The target is the protein-export protein SecB from Alphaproteobacteria.

Target sequence: MTETNSAAANRPNFAITGQYVKDLSFEAPGTPQVFSQLNTSPSVEINVDVEAKPFENNMFEVALKFHIKSTFGGQQGFILELVYCALVALNLPQEQVQPALLVEAPRLIFPFARAIVSDVTRDSGFPALMVQPIDFVQLYNQRIQEMAAKQNMPAPTPVEEKAGKKPSKGKAS

Starting nanobody, numbered sequentially along the chain: QVQLQESGGGLVQAGGSLRLSCAASGNILRFDIMGWYRQAPGKEREFVAAIKSSGSTLYADSVKGRFTISRDNAKNTVYLQMNSLKPEDTAVYYCASVGIDYWGQGTQVTVSS

Structure prediction before any mutation:
């Protein structure tokens, strides 16, 4: 009975080997006055980006980045920035590398990043923010399509009130 | 250690040509999409051209018809042939991959009028 070749048999095509917060900041300069406005015209602008950084043979740091700004009753609410990372080992065909790093990895770690955003906003005295599911395939494809534009997606346009609607957008860039 | 090395830049007169190369080594630099970006003094870095491993290409409008991107997958090398150069093409040119935060030192292209 030969021993299994664990090194060869355990060489993953794709594996998340660690997750961590790389950066987290929270500011709420309108407190405590903004707390009287929490139910008045709430607005949240969410910008999402994904980047991968190589650091060793077939090892990448995948960063899921959020920049979130809120207003309540026309007053500044909170500003939340989160960079939530995965360490990814991959051994994939060339054409699958970016999809694995920019779609699959962020899809897998998103629930953990979403939980951090929810916890931080709730624990800071604001209504808990539950980031809606993100279509990372769409985000990736949009990035590719926008590369040819002279001006990549600008900073998020100011969110304007609409009757009965709340704007929320994820953007890569 | 830098795994992306741009080369082929230099000083050229308007209407001239240059060919840039980007050598990538190691398994971590075999990406499906490779591209060229450029940054002029005081300006933001802008997209120039990209090529997939399949050979499909994409160009910024400002360089269409003048620049041609190509790649040699076996050598893991990407090229940018720049023809009909204009002074506004003066910039540092970088090769990079979509969504990968890893940049070399770039190669300077200067187009004199």
């Amino acid at each position: 009975m030969t021993e299994t070749n664990s090194a060869a048999a355990n060489r993953p095509n794709f594996a998340i080997t660690g997750q961590y917060v790389k950066d987290l900041s929270f500011e709420a300069p309108g407190t405590p006055q903004v707390f009287s406005q929490l139910n008045t015209s709430p607005s949240v602008e969410i910008n999402v980006d994904v980047e991968a950084k190589p650091f060793e043979n077939n090892m990448f740091e995948v960063a899921l980045k959020f920049h979130i700004k809120s207003t309540f009753g026309g007053q500044q609410g909170f500003i939340l920035e989160l960079v939530y990372c995965a360490l990814v080992a991959l051994n994939l065909p060339q054409e699958q590398v970016q999809p694995a790093l920019l779609v699959e990895a962020p899809r897998l770690i998103f629930p953990f990043a979403r939980a951090i955003v929810s916890d931080v906003t709730r624990d800071s005295g604001f209504p808990a923010l539950m980031v809606q599911p993100i279509d990372f395939v769409q985000l990736y494809n949009q990035r590719i399509q926008e590369m040819a534009a002279k001006q990549n997606m600008p900073a998020p346009t100011p969110v304007e009130e609409k009757a009965g609607k709340k704007p929320s957008k994820g953007k890569a860039s | 250690q830098v795994q992306l090395q741009e080369s082929g830049g230099g000083l050229v007169q308007a209407g001239g040509s240059l060919r840039l190369s980007c050598a990538a080594s190691g398994n971590i630099l075999r990406f499906d999409i490779m591209g060229w970006y450029r940054q002029a003094p005081g300006k933001e870095r802008e997209f120039v051209a990209a090529i997939k491993s399949s050979g499909s290409t994409l160009y910024a409008d400002s360089v269409k018809g003048r620049f041609t991107i190509s790649r040699d997958n076996a050598k893991n090398t990407v090229y940018l042939q720049m023809n009909s150069l204009k002074p506004e093409d003066t910039a540092v040119y970088y090769c990079a991959s979509v969504g990968i935060d890893y940049w070399g030192q770039g190669t300077q292209v200067t187009v004199s009028s």

Every structure and binding outcome here was predicted by computation, and none was measured.

The first step made the changes Gly99Arg and Asp101Asn in the nanobody's CDR3, where both original residues formed backbone-to-backbone hydrogen bonds with the target's Ala52, in a strand. The pair was predicted to weaken binding greatly. No reliable pose emerged, perhaps because arginine needs room that glycine does not, though the lost charge at 101 may also have mattered.

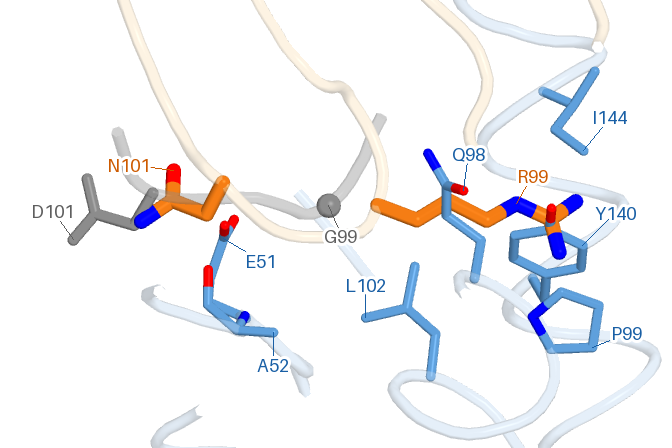
Gly99Arg and Asp101Asn overlaid on the earlier pose near target Glu51, Ala52 and Gln98, with old side chains gray, new ones orange and target residues blue. In every panel, a dashed line is a polar contact in that particular model; a bond that most other predictions lack is treated as absent in the text.

Next came Ile33Thr in CDR1 and Ser97His in CDR3. Both original residues hydrogen-bonded to the target's helical Gln98, Ile33 through its backbone, and Ile33 also lay against target Ile144. The variant was predicted to bind far more weakly and could not be placed with confidence. Threonine offers less nonpolar surface, and a histidine ring may have crowded Gln98.

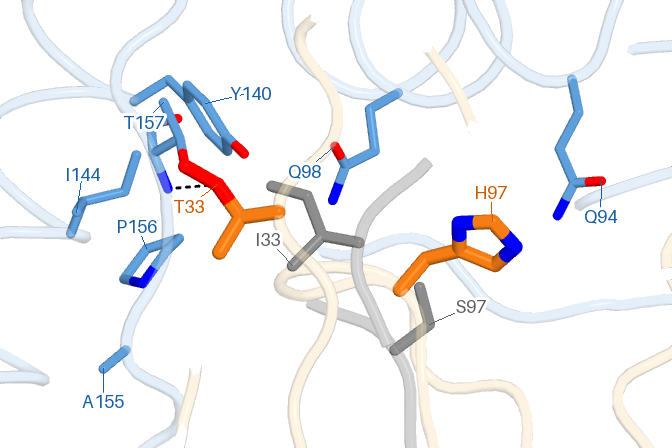
Ile33Thr and Ser97His with target Gln98, Tyr140 and Ile144.

The third step paired Ile33Asn, at that same site beside Gln98 and Ile144, with Ser53Glu in CDR2, where the serine touched target Gln94. A large destabilization of the complex was predicted. The pose was uncertain, but a polar amide plausibly suited Ile144 poorly, and glutamate added both length and charge.

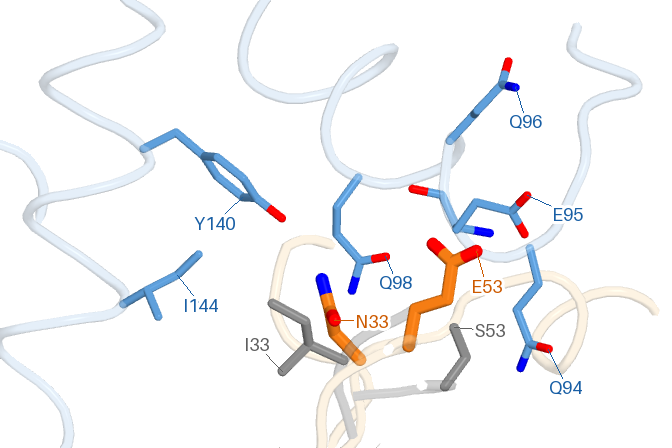
Ile33Asn and Ser53Glu overlaid on the earlier pose near target Gln94, Gln98 and Ile144.

Asp32Leu and Ser97Gln followed. Asp32, in CDR1, used its backbone to hydrogen-bond with target Gln94 and Gln98 and rested against Glu95, while Ser97 bonded to Gln98. By the score, this design was far inferior, and it had no dependable pose. Leucine may have been out of place on this polar surface, or glutamine too long for position 97.

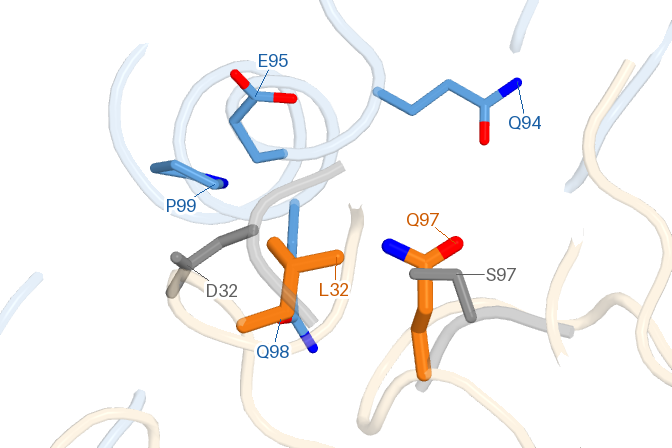
Asp32Leu and Ser97Gln with target Gln94, Glu95 and Gln98.

In the fifth step, Ser97Asp replaced the hydroxyl that bonded to target Gln98, and Asp101Val altered a residue paired with the backbone of Ala52. Predicted binding was much weaker. The model settled on no clear arrangement, so the blame could lie with either the charge added at 97 or the charge removed at 101.

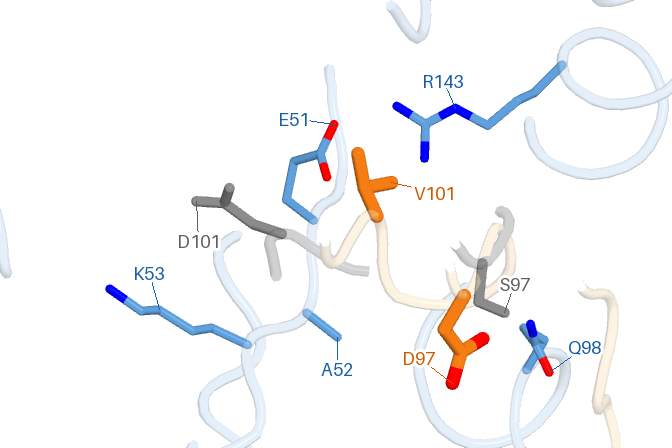
Ser97Asp and Asp101Val overlaid on the earlier pose near target Ala52, Lys53 and Gln98.

Ile100Val then shortened the CDR3 side chain lying against target Pro54, while Asp101His put a ring on the residue bonded to Ala52. These changes were predicted to destabilize the complex severely, leaving no trustworthy pose. Valine may have covered the proline less well, and histidine again removed the acid at 101.

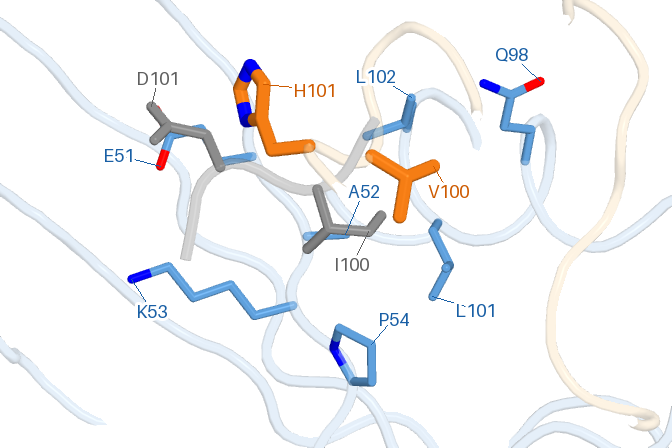
Ile100Val and Asp101His with target Ala52, Lys53 and Pro54.

The seventh step combined Asp101Glu with Tyr102Leu. Asp101 had its backbone bond to target Ala52, and Tyr102, at the end of CDR3, leaned on Pro54. This variant was predicted to bind more tightly and became the running best. In a shifted pose, Glu101 kept the Ala52 bond and reached target Lys53, and Leu102 stayed against Pro54. The nanobody's Trp103 gained contact with target Pro156, while its Leu58 lost Met147. An acid near lysine and a hydrocarbon against proline both make chemical sense, but their contributions could not be separated.

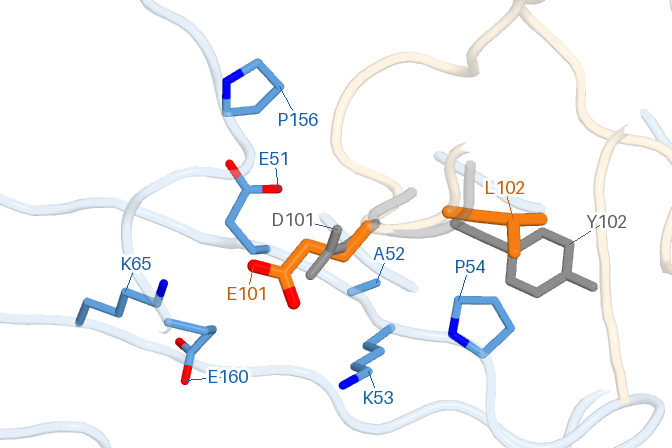
Asp101Glu and Tyr102Leu with target Ala52, Lys53 and Pro54.

Leu58Phe and Gly99Gln were tried on this new background. Leu58, in CDR2, touched the target's helical Ala148, and Gly99 paired with Ala52. The changes were predicted to weaken binding sharply. No convincing pose was found; both added bulk, which may have kept the nanobody from seating closely.

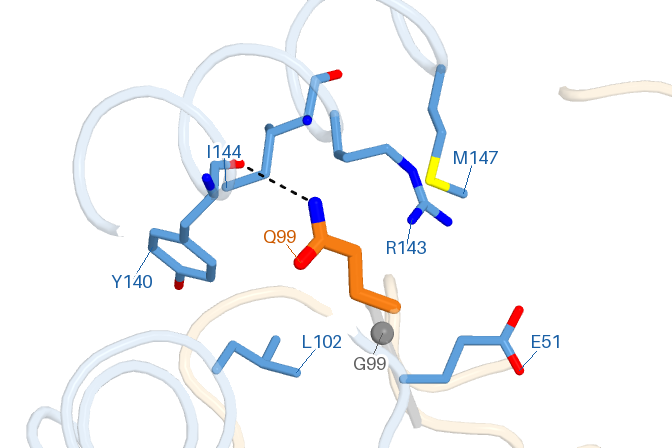
Gly99Gln with target Glu51, Leu102 and Arg143.

The ninth step introduced Ser97Ala, removing the hydroxyl that bonded to target Gln98, and Glu101Asp, restoring the original residue beside Ala52 and Lys53. Together they were predicted to strengthen binding, and both were carried forward with Leu102 as the running best. Ala97 only grazed Gln98. Asp101 kept both contacts, although it sat close to the like charge of target Glu51. The nanobody's Leu58 gained target Ile144, while its Val98 lost Arg143 and Trp103 lost Pro156. These contacts do not readily explain the gain, but they suggest that small size mattered more at 97 than a hydrogen bond.

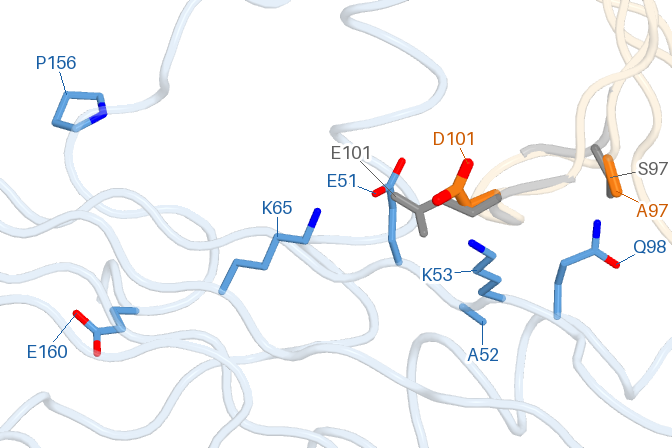
Ser97Ala and Glu101Asp with target Glu51, Ala52, Lys53 and Gln98.

Asp32Glu and Ile33Thr came next. Asp32 contacted target Gln94, Glu95 and Gln98, whereas Ile33 now had only its backbone bond to Gln98. The result was far inferior by the score. The pose moved, and Glu32 kept its bond to Gln98 but traded Gln94 and Glu95 for a hydrogen bond and contact with Tyr140. Thr33 kept its Gln98 bond and touched Ile144. Elsewhere, the nanobody's Leu58 reached target Gln145 and Ile100 reached Gln98, but Phe31 lost Phe60 and its backbone bond to Gln94, and Ser53 lost Gln94 too. The new contacts apparently could not make up for the loosened hold around Gln94.

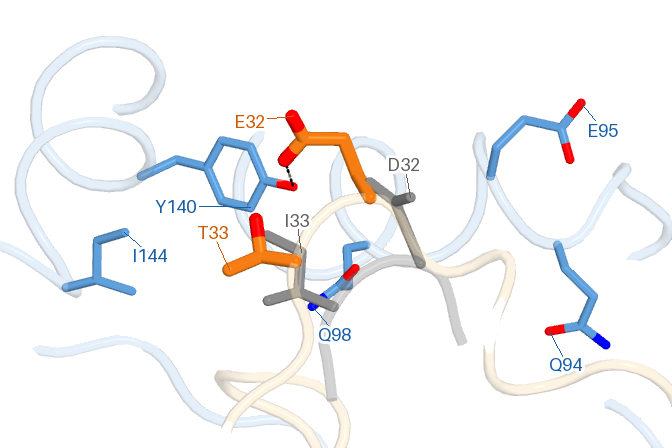
Asp32Glu and Ile33Thr with target Gln94, Gln98, Tyr140 and Ile144.

The eleventh step made Asp32Tyr and Val98Tyr. Asp32 lay along the target's Gln94 helix, and Val98, in CDR3, touched target Met147 and bonded through its backbone to Gln98. Much weaker binding was predicted, with no well-defined pose. The aromatic rings may have been too large for sites where the backbone approached the target so closely.

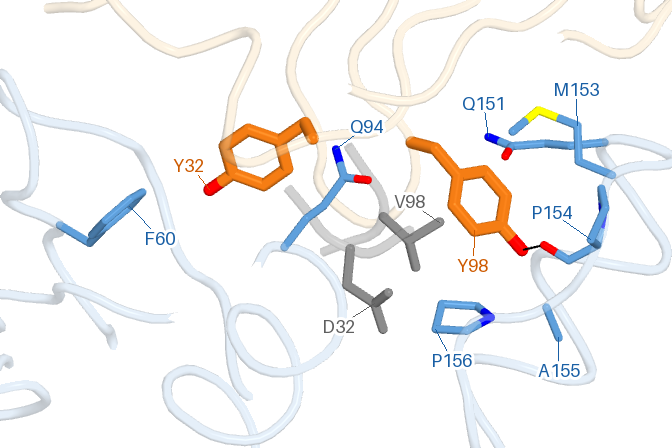
Asp32Tyr and Val98Tyr with target Phe60, Gln94 and Met153.

Leu58Lys and Ile100Thr then altered the side chains touching target Ile144 and Ala148, and Pro54, respectively. The complex was predicted to be strongly destabilized. Its geometry was unresolved, but both changes brought polar groups to nonpolar surfaces, where shedding water would probably be costly.

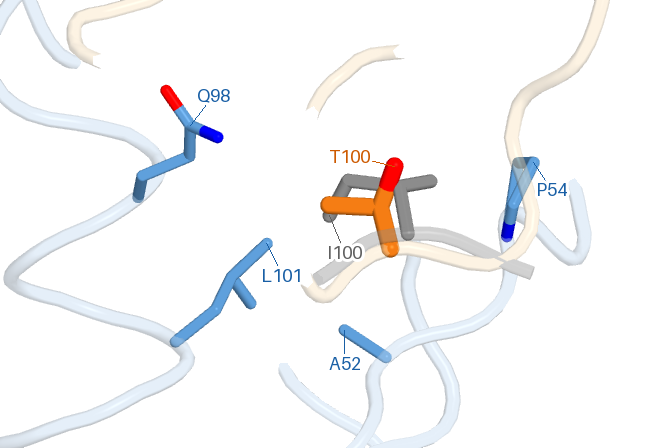
Ile100Thr with target Ala52, Pro54 and Leu101.

In the thirteenth step, Asp32Gln and Gly99Trp changed residues whose backbones bonded to target Gln94 and Gln98, and to Ala52, respectively. This design was predicted to bind far more weakly and yielded no credible pose. Tryptophan in place of glycine was a likely obstacle to strand pairing, although Gln32 may have contributed.

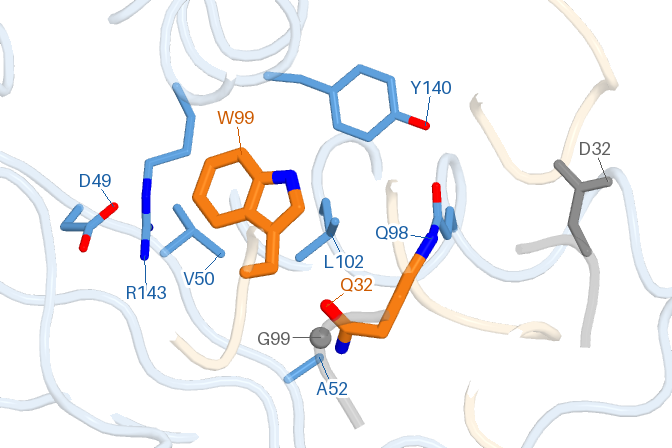
Asp32Gln and Gly99Trp with target Ala52, Gln98 and Tyr140.

Ile28Val and Asp32Gly trimmed CDR1, where Ile28 touched Asn57 in a target loop and Asp32 met Gln94, Glu95 and Gln98. The score rated the variant far inferior. In a shifted pose, Val28 made no lasting contact, and Gly32 kept its backbone bonds but lost Glu95. The nanobody's Ile100 gained target Gln98, while Phe31 again lost its backbone bond to Gln94. Reduced contact and a more flexible loop may both have played a part.

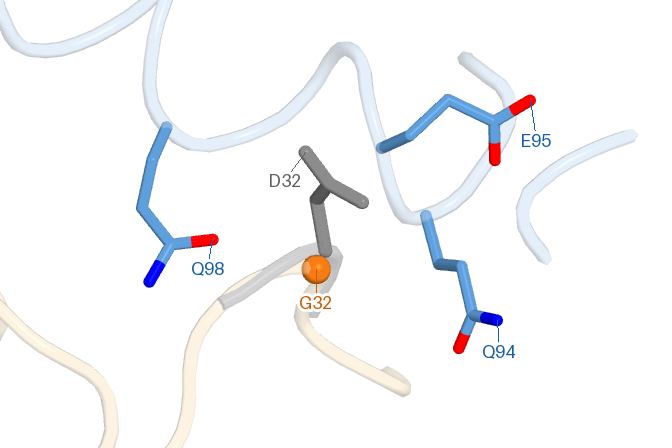
Asp32Gly with target Gln94, Glu95 and Gln98.

The fifteenth step joined Leu58Asn, at the contact with target Ile144 and Ala148, to Gly99Ala, at the backbone pairing with Ala52. It was predicted to weaken binding greatly, and the pose could not be established. Asparagine is a poor match for a nonpolar patch, and even a methyl group may have been too much at 99.

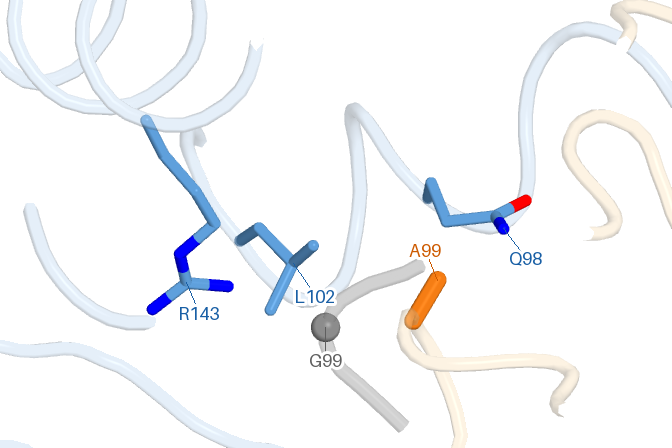
Gly99Ala overlaid on the earlier pose near target Gln98, Leu102 and Arg143.

Arg30Gln and Ala97Gln followed. Arg30, in CDR1, rested against target Gln94, and Ala97 just brushed Gln98. The prediction was a much less stable complex, without a reliable pose. As in the fourth step, glutamine may have overfilled position 97, though the loss of arginine could also have counted.

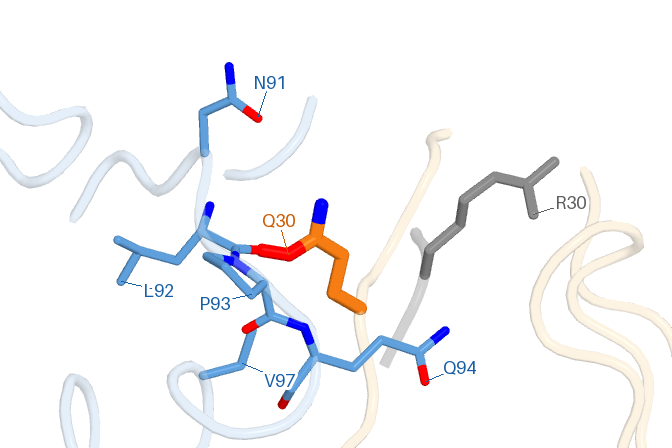
Arg30Gln with target Pro93, Gln94 and Val97.

The best design overall came from the ninth step. It differed from the start only by Ser97Ala and Tyr102Leu, had a confidently modelled interface and was predicted to bind far more tightly.

Final sequence: QVQLQESGGGLVQAGGSLRLSCAASGNILRFDIMGWYRQAPGKEREFVAAIKSSGSTLYADSVKGRFTISRDNAKNTVYLQMNSLKPEDTAVYYCAAVGIDLWGQGTQVTVSS

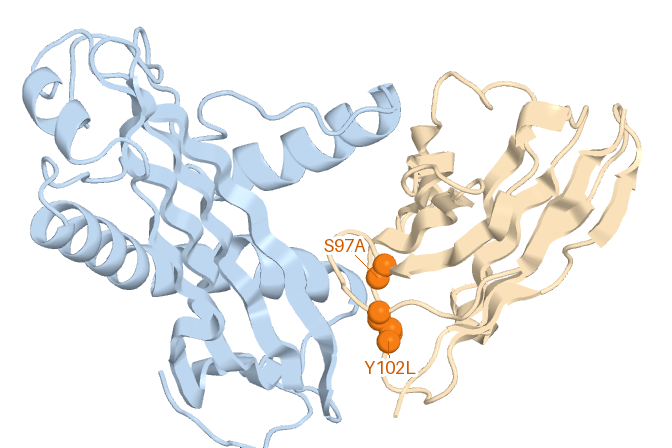
The final complex, with the target pale blue, the nanobody pale orange and the side chains that differ from the start as orange spheres.

For this target, the predictions favor a binder that holds the Gln94–Gln98 helix with CDR1 and pairs with the Ala52 strand through CDR3. In CDR1, that meant aromatic Phe31 against target Phe60, Val97 and Gln98, with Asp32 and Ile33 supplying backbone bonds. In CDR3, it meant a small residue at 97, glycine at 99, an acid at 101 near target Lys53, and nonpolar Ile100 and Leu102 against Pro54. The binder's Phe47, Leu58 and Val98 covered the nonpolar patch of target Ile144, Met147 and Ala148.

The predictions argue against bulk at binder positions 97 to 99, polar residues at 33, 58 or 100, losing the acid at 101, and replacing Asp32. Because changes always came in pairs, these preferences remain inferences, best supported where several substitutions pointed the same way.